The target is the sigma-70 subunit of RNA polymerase from Bacillales, or possibly one domain of it. Sigma factors direct the polymerase to promoters.

Target sequence: MQHDEEIISAAIQGDRIALQNLLKSEKEKLYRMAYTYVKNEDDALEVFQQTVLQAIESVHQLKEPQYFSTWLVRICINKALAFLKNNKKLIYMDEVEERNLDNGASADVAEQMDVSNALDSLPEKFKTALMLRYYQDFTVKQIATVMECPEGTVKTILHRGLGMLKKDLKGVYADERQRDFN

The site is mostly helical, with adjoining loops, and the binder is a nanobody of 123 residues, numbered sequentially along the chain.

Starting nanobody: QVQLQESGGGLVQAGGSLRLSCAASERSISELAMGWFRQAPGREREFLAQISSILGNRYYAESVKDRTTISRDNAKNTVYLEMNNLNADDTGIYFCAAKYLGFDVANGRADYWGQGTQVTVSS

Structure prediction before any mutation:
């Protein structure tokens, strides 16, 4: 489901209505991407708003319309990561104290919840590559564009990232398999 | 439309270290992949290092990765190259490069280039 390149070209050339329509059509995707990083609705809205503002400021720099989706997702990831870097200590401390109120059992349950929690335990480059591949359905080429690295490097990151993810999830699903057998 | 200016070149003793700076103007580097290349006399331009705009991922040429560090300071709009244990083969003109979106700088496909700064390694 690709945007019409004529509409993207108009947006690049300054058509603000064309750009607004493109951003509106990408709203859910951008918000979900932001939420995946910040895990908070108000923070995800702020990252989304910053993404929209940057896209308006920068769209004229996009040289080829076919890169619009990867360009936009890249802005969103950059804003989300900058937000986390500036606010992560404060948000992390609050989240840890709230989780620790339920003792270690709550921490153990959080580690067993789902793929999203397992992704959060990975170094950022592996988490980002896996999210782009499996949440956004990007090809290796598109991921290489977003991450600004060679395709071979993306394949290696995905391979290693999947290995790390499967190792973390093996412990979670082993517990659930025992319950399912009962 | 970014202007890149390298600095920090000059004469360096063999076994010593160098620290190059690339100051950008006209535009923030926060959304640019940044890289360093060098060109020895009579040779083709050689990739040294790249740092992505997202995640700050760093990529190095195999020949220099053990002694080279690239870094960026988006607040100062500047990217740096540090290289240790220099030898005569490190003599050349060092170029800063930038690319907005798309393929990485490592393949020599950059949108913007600096003028270069001469580094000469003496024994």
């Amino acid at each position: 489901m690709q945007h019409d390149e004529e509409i993207i070209s108009a947006a690049i050339q300054g058509d603000r209505i064309a750009l607004q329509n493109l951003l509106k059509s990408e709203k859910e995707k951008l918000y979900r991407m932001a939420y995946t990083y910040v895990k908070n609705e108000d923070d995800a809205l702020e990252v989304f708003q910053q993404t929209v503002l940057q896209a308006i400021e920068s769209v004229h720099q996009l040289k080829e319309p076919q890169y619009f989706s990867t360009w936009l997702v890249r802005i969103c990831i950059n804003k989300a990561l900058a937000f986390l870097k500036n606010n992560k200590k404060l948000i992390y401390m609050d989240e840890v104290e709230e989780r620790n109120l339920d003792n270690g059992a709550s921490a153990d349950v959080a580690e067993q919840m789902d793929v999203s929690n397992a992704l959060d335990s990975l170094p950022e480059k592996f988490k980002t590559a896996l999210m782009l591949r499996y949440y956004q359905d990007f090809t290796v080429k598109q991921i290489a564009t977003v991450m600004e690295c060679p395709e071979g490097t993306v394949k290696t990151i995905l391979h290693r990232g999947l290995g790390m993810l499967k190792k973390d999830l093996k412990g979670v699903y082993a517990d659930e398999r025992q319950r399912d057998f009962n | 439309q970014v202007q890149l200016q390298e600095s920090g070149g000059g004469l360096v003793q063999a076994g010593g270290s160098l620290r190059l700076s690339c100051a950008a103007s006209e535009r923030s580097i926060s959304e640019l992949a940044m890289g360093w290349f060098r060109q020895a006399p009579g040779r083709e331009r050689e990739f040294l290092a790249q740092i992505s705009s997202i995640l700050g991922n760093r990529y190095y040429a195999e020949s220099v990765k053990d002694r080279t560090t690239i870094s960026r300071d988006n607040a100062k709009n500047t990217v740096y190259l540090e290289m240790n244990n220099l030898n005569a083969d490190d003599t050349g003109i060092y170029f800063c490069a930038a690319k907005y979106l798309g393929f990485d700088v490592a393949n020599g496909r950059a949108d913007y280039w600096g003028q270069g700064t001469q580094v000469t390694v003496s024994s």

The nanobody's CDR1 and CDR3 lie near the target's Q61, W71 and R74, while CDR2 reaches toward L81, K125 and E148. All structures and binding outcomes here come from a structure prediction model, and none is measured in an assay.

## Mutant L101Q

The binder's L101, in CDR3, rests against the target's W71 and R74. Glutamine here is expected to reduce affinity. The mutant has no reliable pose, but a polar amide is probably a poor replacement for leucine beside a tryptophan ring.

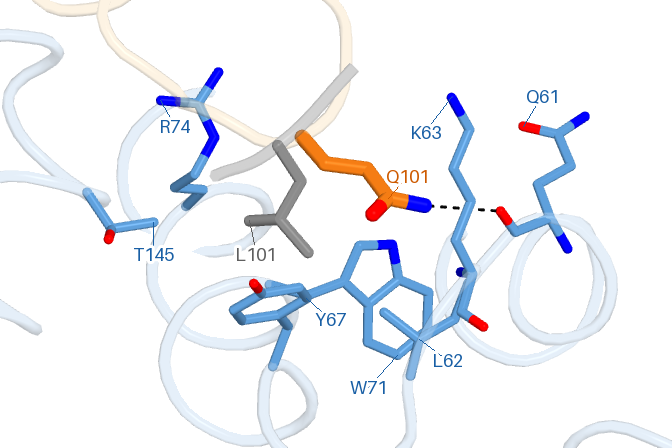
L101Q near the target's W71 and R74, with the old side chain gray, the new one orange and target residues blue. In every panel, a dashed line is a polar contact in that particular model; only those that persist from model to model count as bonds in the text.

## Mutant A33Y

In CDR1, the binder's small A33 touches the target's E148. Tyrosine is expected to reduce affinity sharply. The complex cannot be modelled with confidence; the ring may simply be too large for this space.

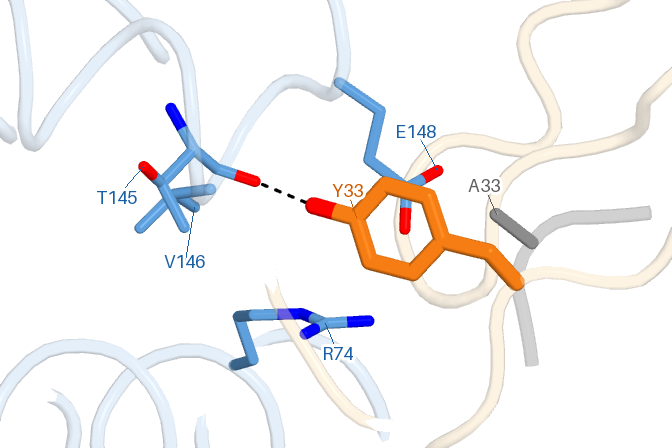
A33Y with the target's R74, V146 and E148.

## Mutant L55P

The binder's L55, in CDR2, nestles among the target's L81, E124, K125 and T128. With proline, affinity is expected to fall. No dependable pose emerges, though proline plausibly both shortens the hydrophobic reach and constrains the loop's backbone.

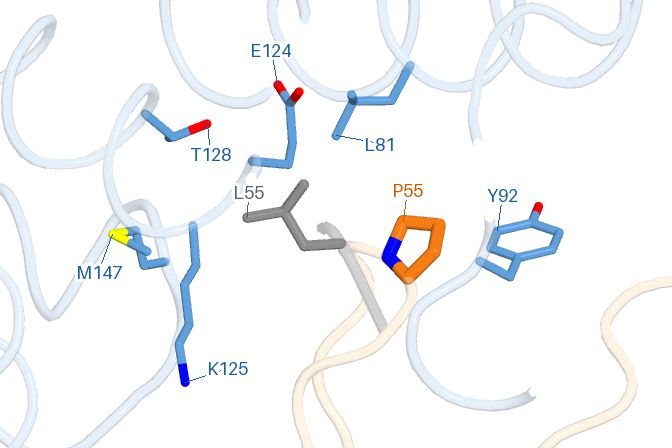
L55P with the target's L81, E124, K125 and T128.

## Mutant Y100M

The binder's Y100, in CDR3, lies against the target's Q61 and W71 and hydrogen-bonds to W71. Methionine is expected to reduce affinity. Its placement is uncertain, but it offers neither a flat ring nor a hydroxyl, and either could matter.

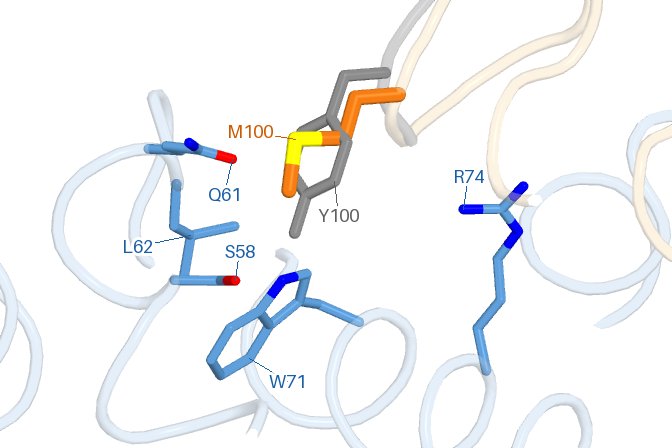
Y100M with the target's Q61, W71 and R74.

## Mutant Y100H

Histidine now replaces the same tyrosine, the partner of the target's Q61 and W71. This too is expected to reduce affinity, again without a trustworthy pose. A smaller, more polar ring apparently cannot stand in for tyrosine's.

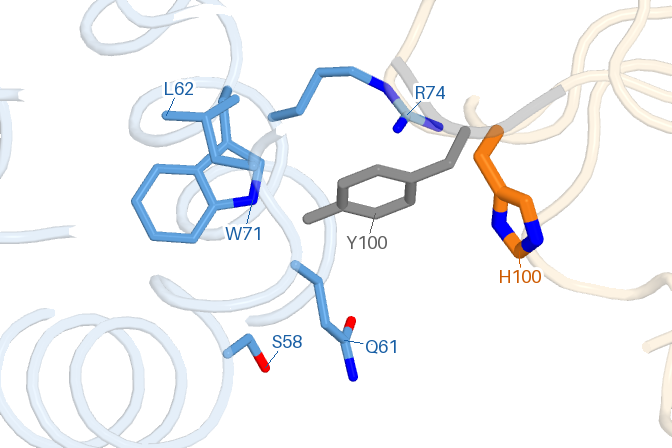
Y100H with the target's Q61, W71 and R74.

## Mutant I54T

The binder's I54, in CDR2, contacts the target's I77 and V146. Threonine is expected to leave affinity about the same, and is not kept. It still touches I77 and adds hydrogen bonds to the target's N78 and V146 backbone, while the binder's F103 settles against the target's E148, C149 and P150. These gains may just offset the lost hydrophobic surface.

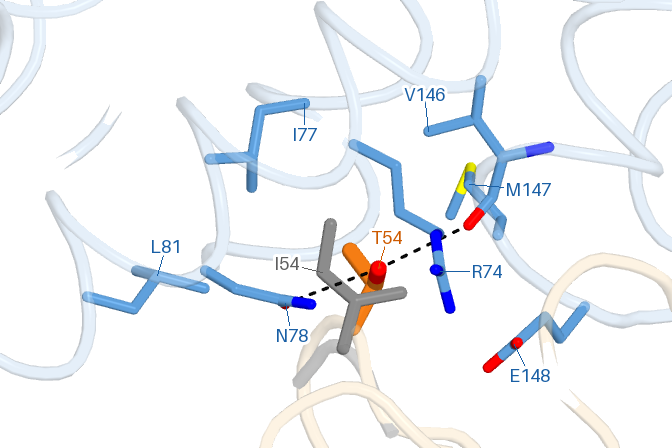
I54T with the target's I77, N78 and V146.

## Mutant N57I

The binder's N57, also in CDR2, only grazes the target's K125 and M147. Isoleucine is expected to enhance affinity greatly, and this mutant becomes the best design so far. I57 packs against both residues, probably because a hydrophobic side chain suits methionine and the hydrocarbon stem of lysine better than an amide does.

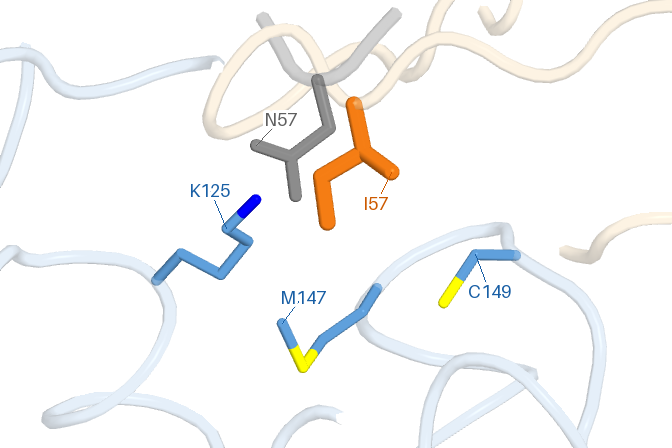
N57I with the target's K125, M147 and C149.

## Mutant L101F

With I57 in place, the binder's L101 touches the target's W71, R74 and T145. Phenylalanine is expected to enhance affinity, so it is carried forward alongside I57. The ring keeps those contacts and extends to the target's Y67 and T70. Together with the glutamine result, this suggests a pocket that favors a large nonpolar group.

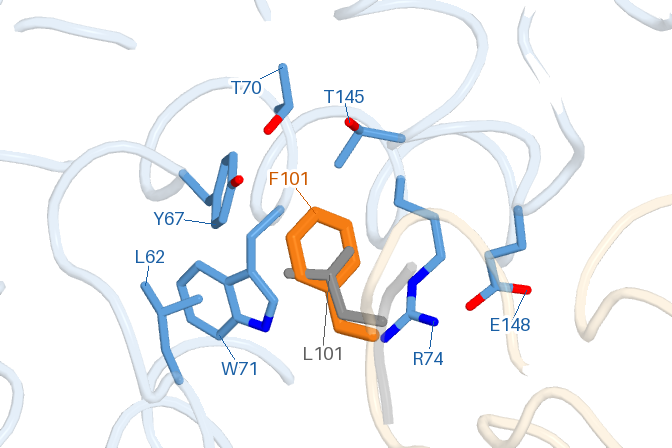
L101F with the target's Y67, T70, W71, R74 and T145.

## Mutant D111Y

The binder's D111, in CDR3, forms a salt bridge with the target's K63. A large drop in affinity is expected from tyrosine. Y111 finds no lasting partner, and the binder's E31 loses its hydrogen bond to the target's Q54. The charge pair likely helps anchor this side of the interface.

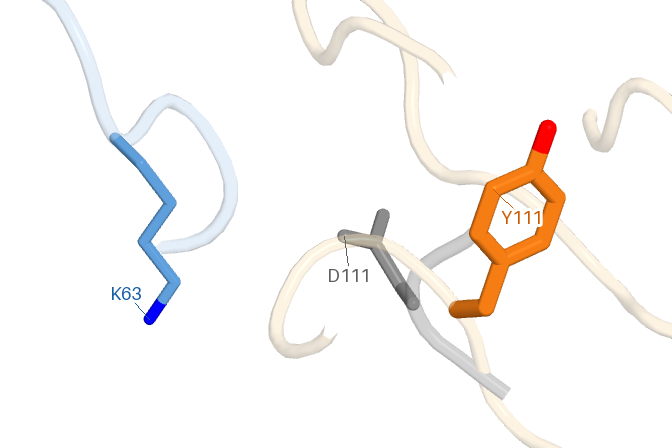
D111Y with the target's K63.

## Mutant R109G

The binder's R109, in CDR3, has no persistent contact with the target. Glycine is expected to make little difference to affinity, and arginine stays. G109 makes no steady contact either, so this side chain seems to contribute little.

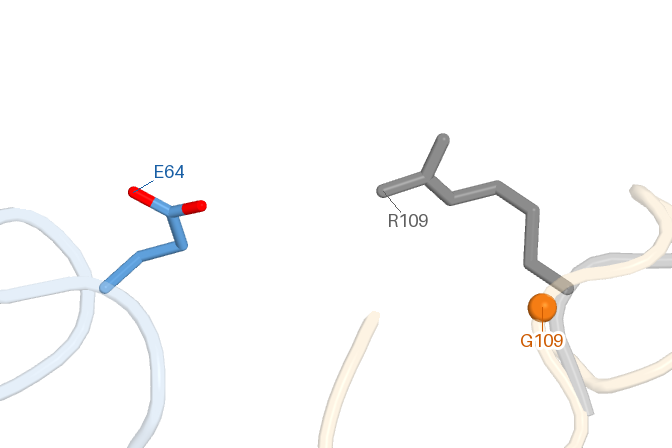
R109G with the target's E64.

## Mutant Q50A

In CDR2, the binder's Q50 hydrogen-bonds to the backbone of the target's E148. Alanine is expected to enhance affinity, and it joins I57 and F101 in the best design so far. A50 has no stable target contact, but the binder's Y59 regains a contact with the target's C149 that it had at the start. Removing bulk may let neighbors settle, although the contacts do not fully explain the gain.

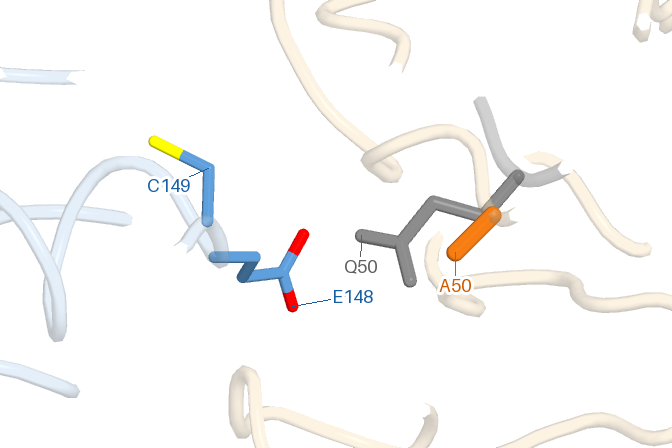
Q50A with the target's E148 and C149.

## Mutant F101L

This substitution restores leucine where the binder's F101 meets the target's Y67, T70, W71, R74 and T145. It is expected to reduce affinity. Leucine holds only W71 and R74. Elsewhere, the binder's A33 and I54 pick up the target's E148 and V146 respectively, while the binder's F103 leaves E148. The ring's wider reach again appears valuable.

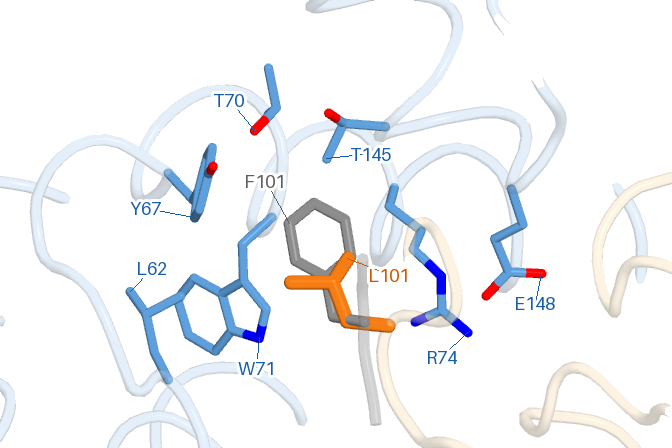
F101L with the target's Y67, T70, W71, R74 and T145.

## Mutant S53H

The binder's S53, in CDR2, hydrogen-bonds to the target's R74 and E148, engaging E148 through its backbone as well. Affinity is expected to fall with histidine. H53 leans on R74 but keeps only the backbone bond. The binder's E31, I54 and F103 also lose contacts with the target's R74, N78 and E148 respectively, suggesting that the ring crowds a spot suited to a small hydroxyl.

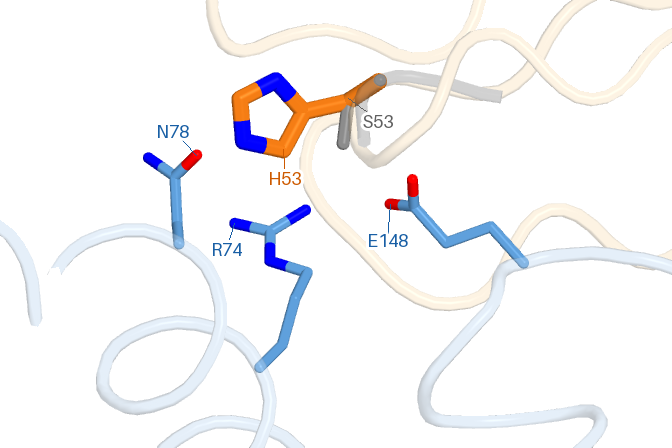
S53H with the target's R74, N78 and E148.

## Mutant Y100T

The binder's Y100 still lies against the target's Q61 and W71, and now hydrogen-bonds to both W71 and R74. Threonine is expected to reduce affinity. It makes no steady contact, and the binder's A33 takes over from F103 against the target's E148. Taken with methionine and histidine, this implies that the position needs tyrosine's combination of ring, length and hydroxyl.

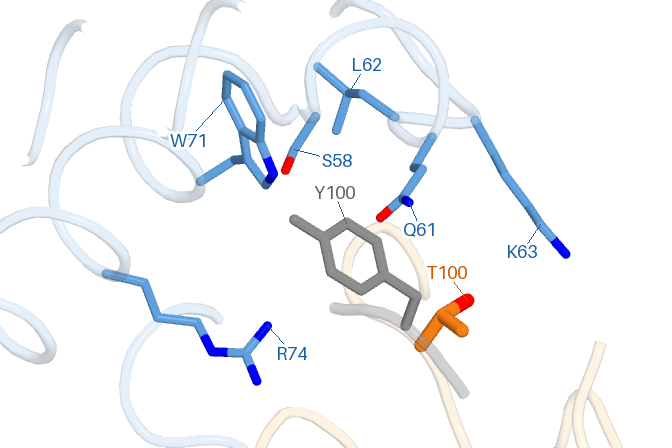
Y100T with the target's Q61, W71 and R74.

## Mutant I54N

The binder's I54 now sits against the target's R74, I77 and N78. Asparagine is expected to reduce affinity severely. Like threonine, it hydrogen-bonds to the target's N78 and V146 backbone, but it misses I77. Although the binder's L55 gains the target's M147, the binder's Y100 and F101 lose contacts around the target's T70, W71 and R74. Threonine was tried in an earlier design, but the comparison suggests that a branched side chain touching I77 matters more than added hydrogen bonds.

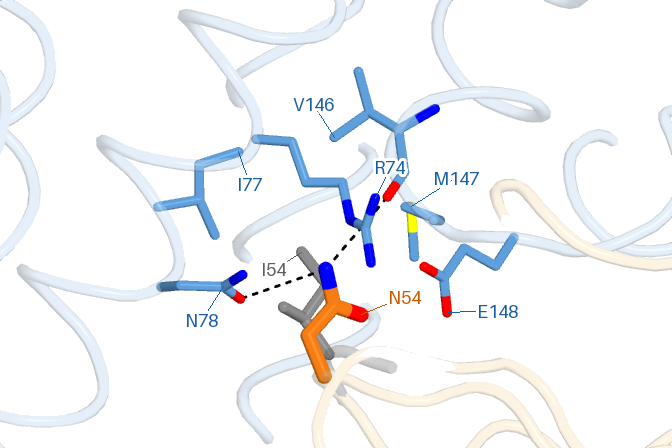
I54N with the target's R74, I77, N78 and V146.

## The resulting design

The best design overall is Q50A+N57I+L101F. Its interface is modelled with confidence, and it is expected to bind far more tightly than the starting nanobody.

Final sequence: QVQLQESGGGLVQAGGSLRLSCAASERSISELAMGWFRQAPGREREFLAAISSILGIRYYAESVKDRTTISRDNAKNTVYLEMNNLNADDTGIYFCAAKYFGFDVANGRADYWGQGTQVTVSS

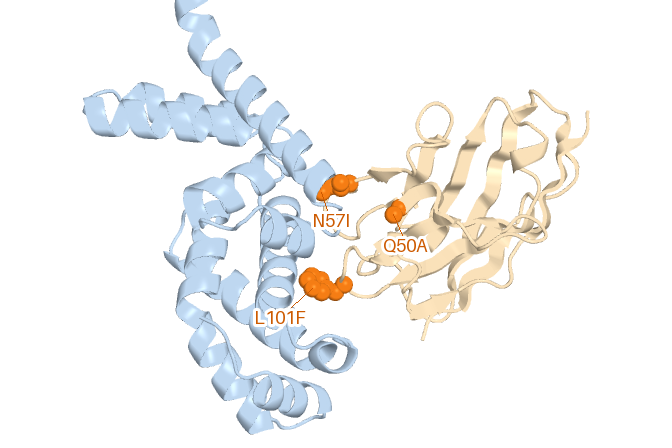
The final complex, with the target pale blue, the binder pale orange and the side chains that differ from the start as orange spheres.

## What this target wants

The predictions favor aromatic residues around the target's W71 and R74: tyrosine at binder position 100, which both packs and hydrogen-bonds, and phenylalanine at 101, which reaches the target's Y67 and T70. In CDR2 they favor hydrophobic packing, with L55 beside the target's L81 and K125, and I57 ending up against the target's M147, C149 and I157. Binder position 54 suits isoleucine or threonine against the target's I77.

The favored polar anchors are the binder's S53, bridging the target's R74 and E148, and the binder's D111, paired with the target's K63. Alanine is preferred to glutamine at binder position 50, while 109 appears tolerant.

In the binder, the predictions argue against bulky rings at 33 and 53, amides at 54, 57 and 101, proline at 55, smaller residues at 100, and giving up the negative charge at 111.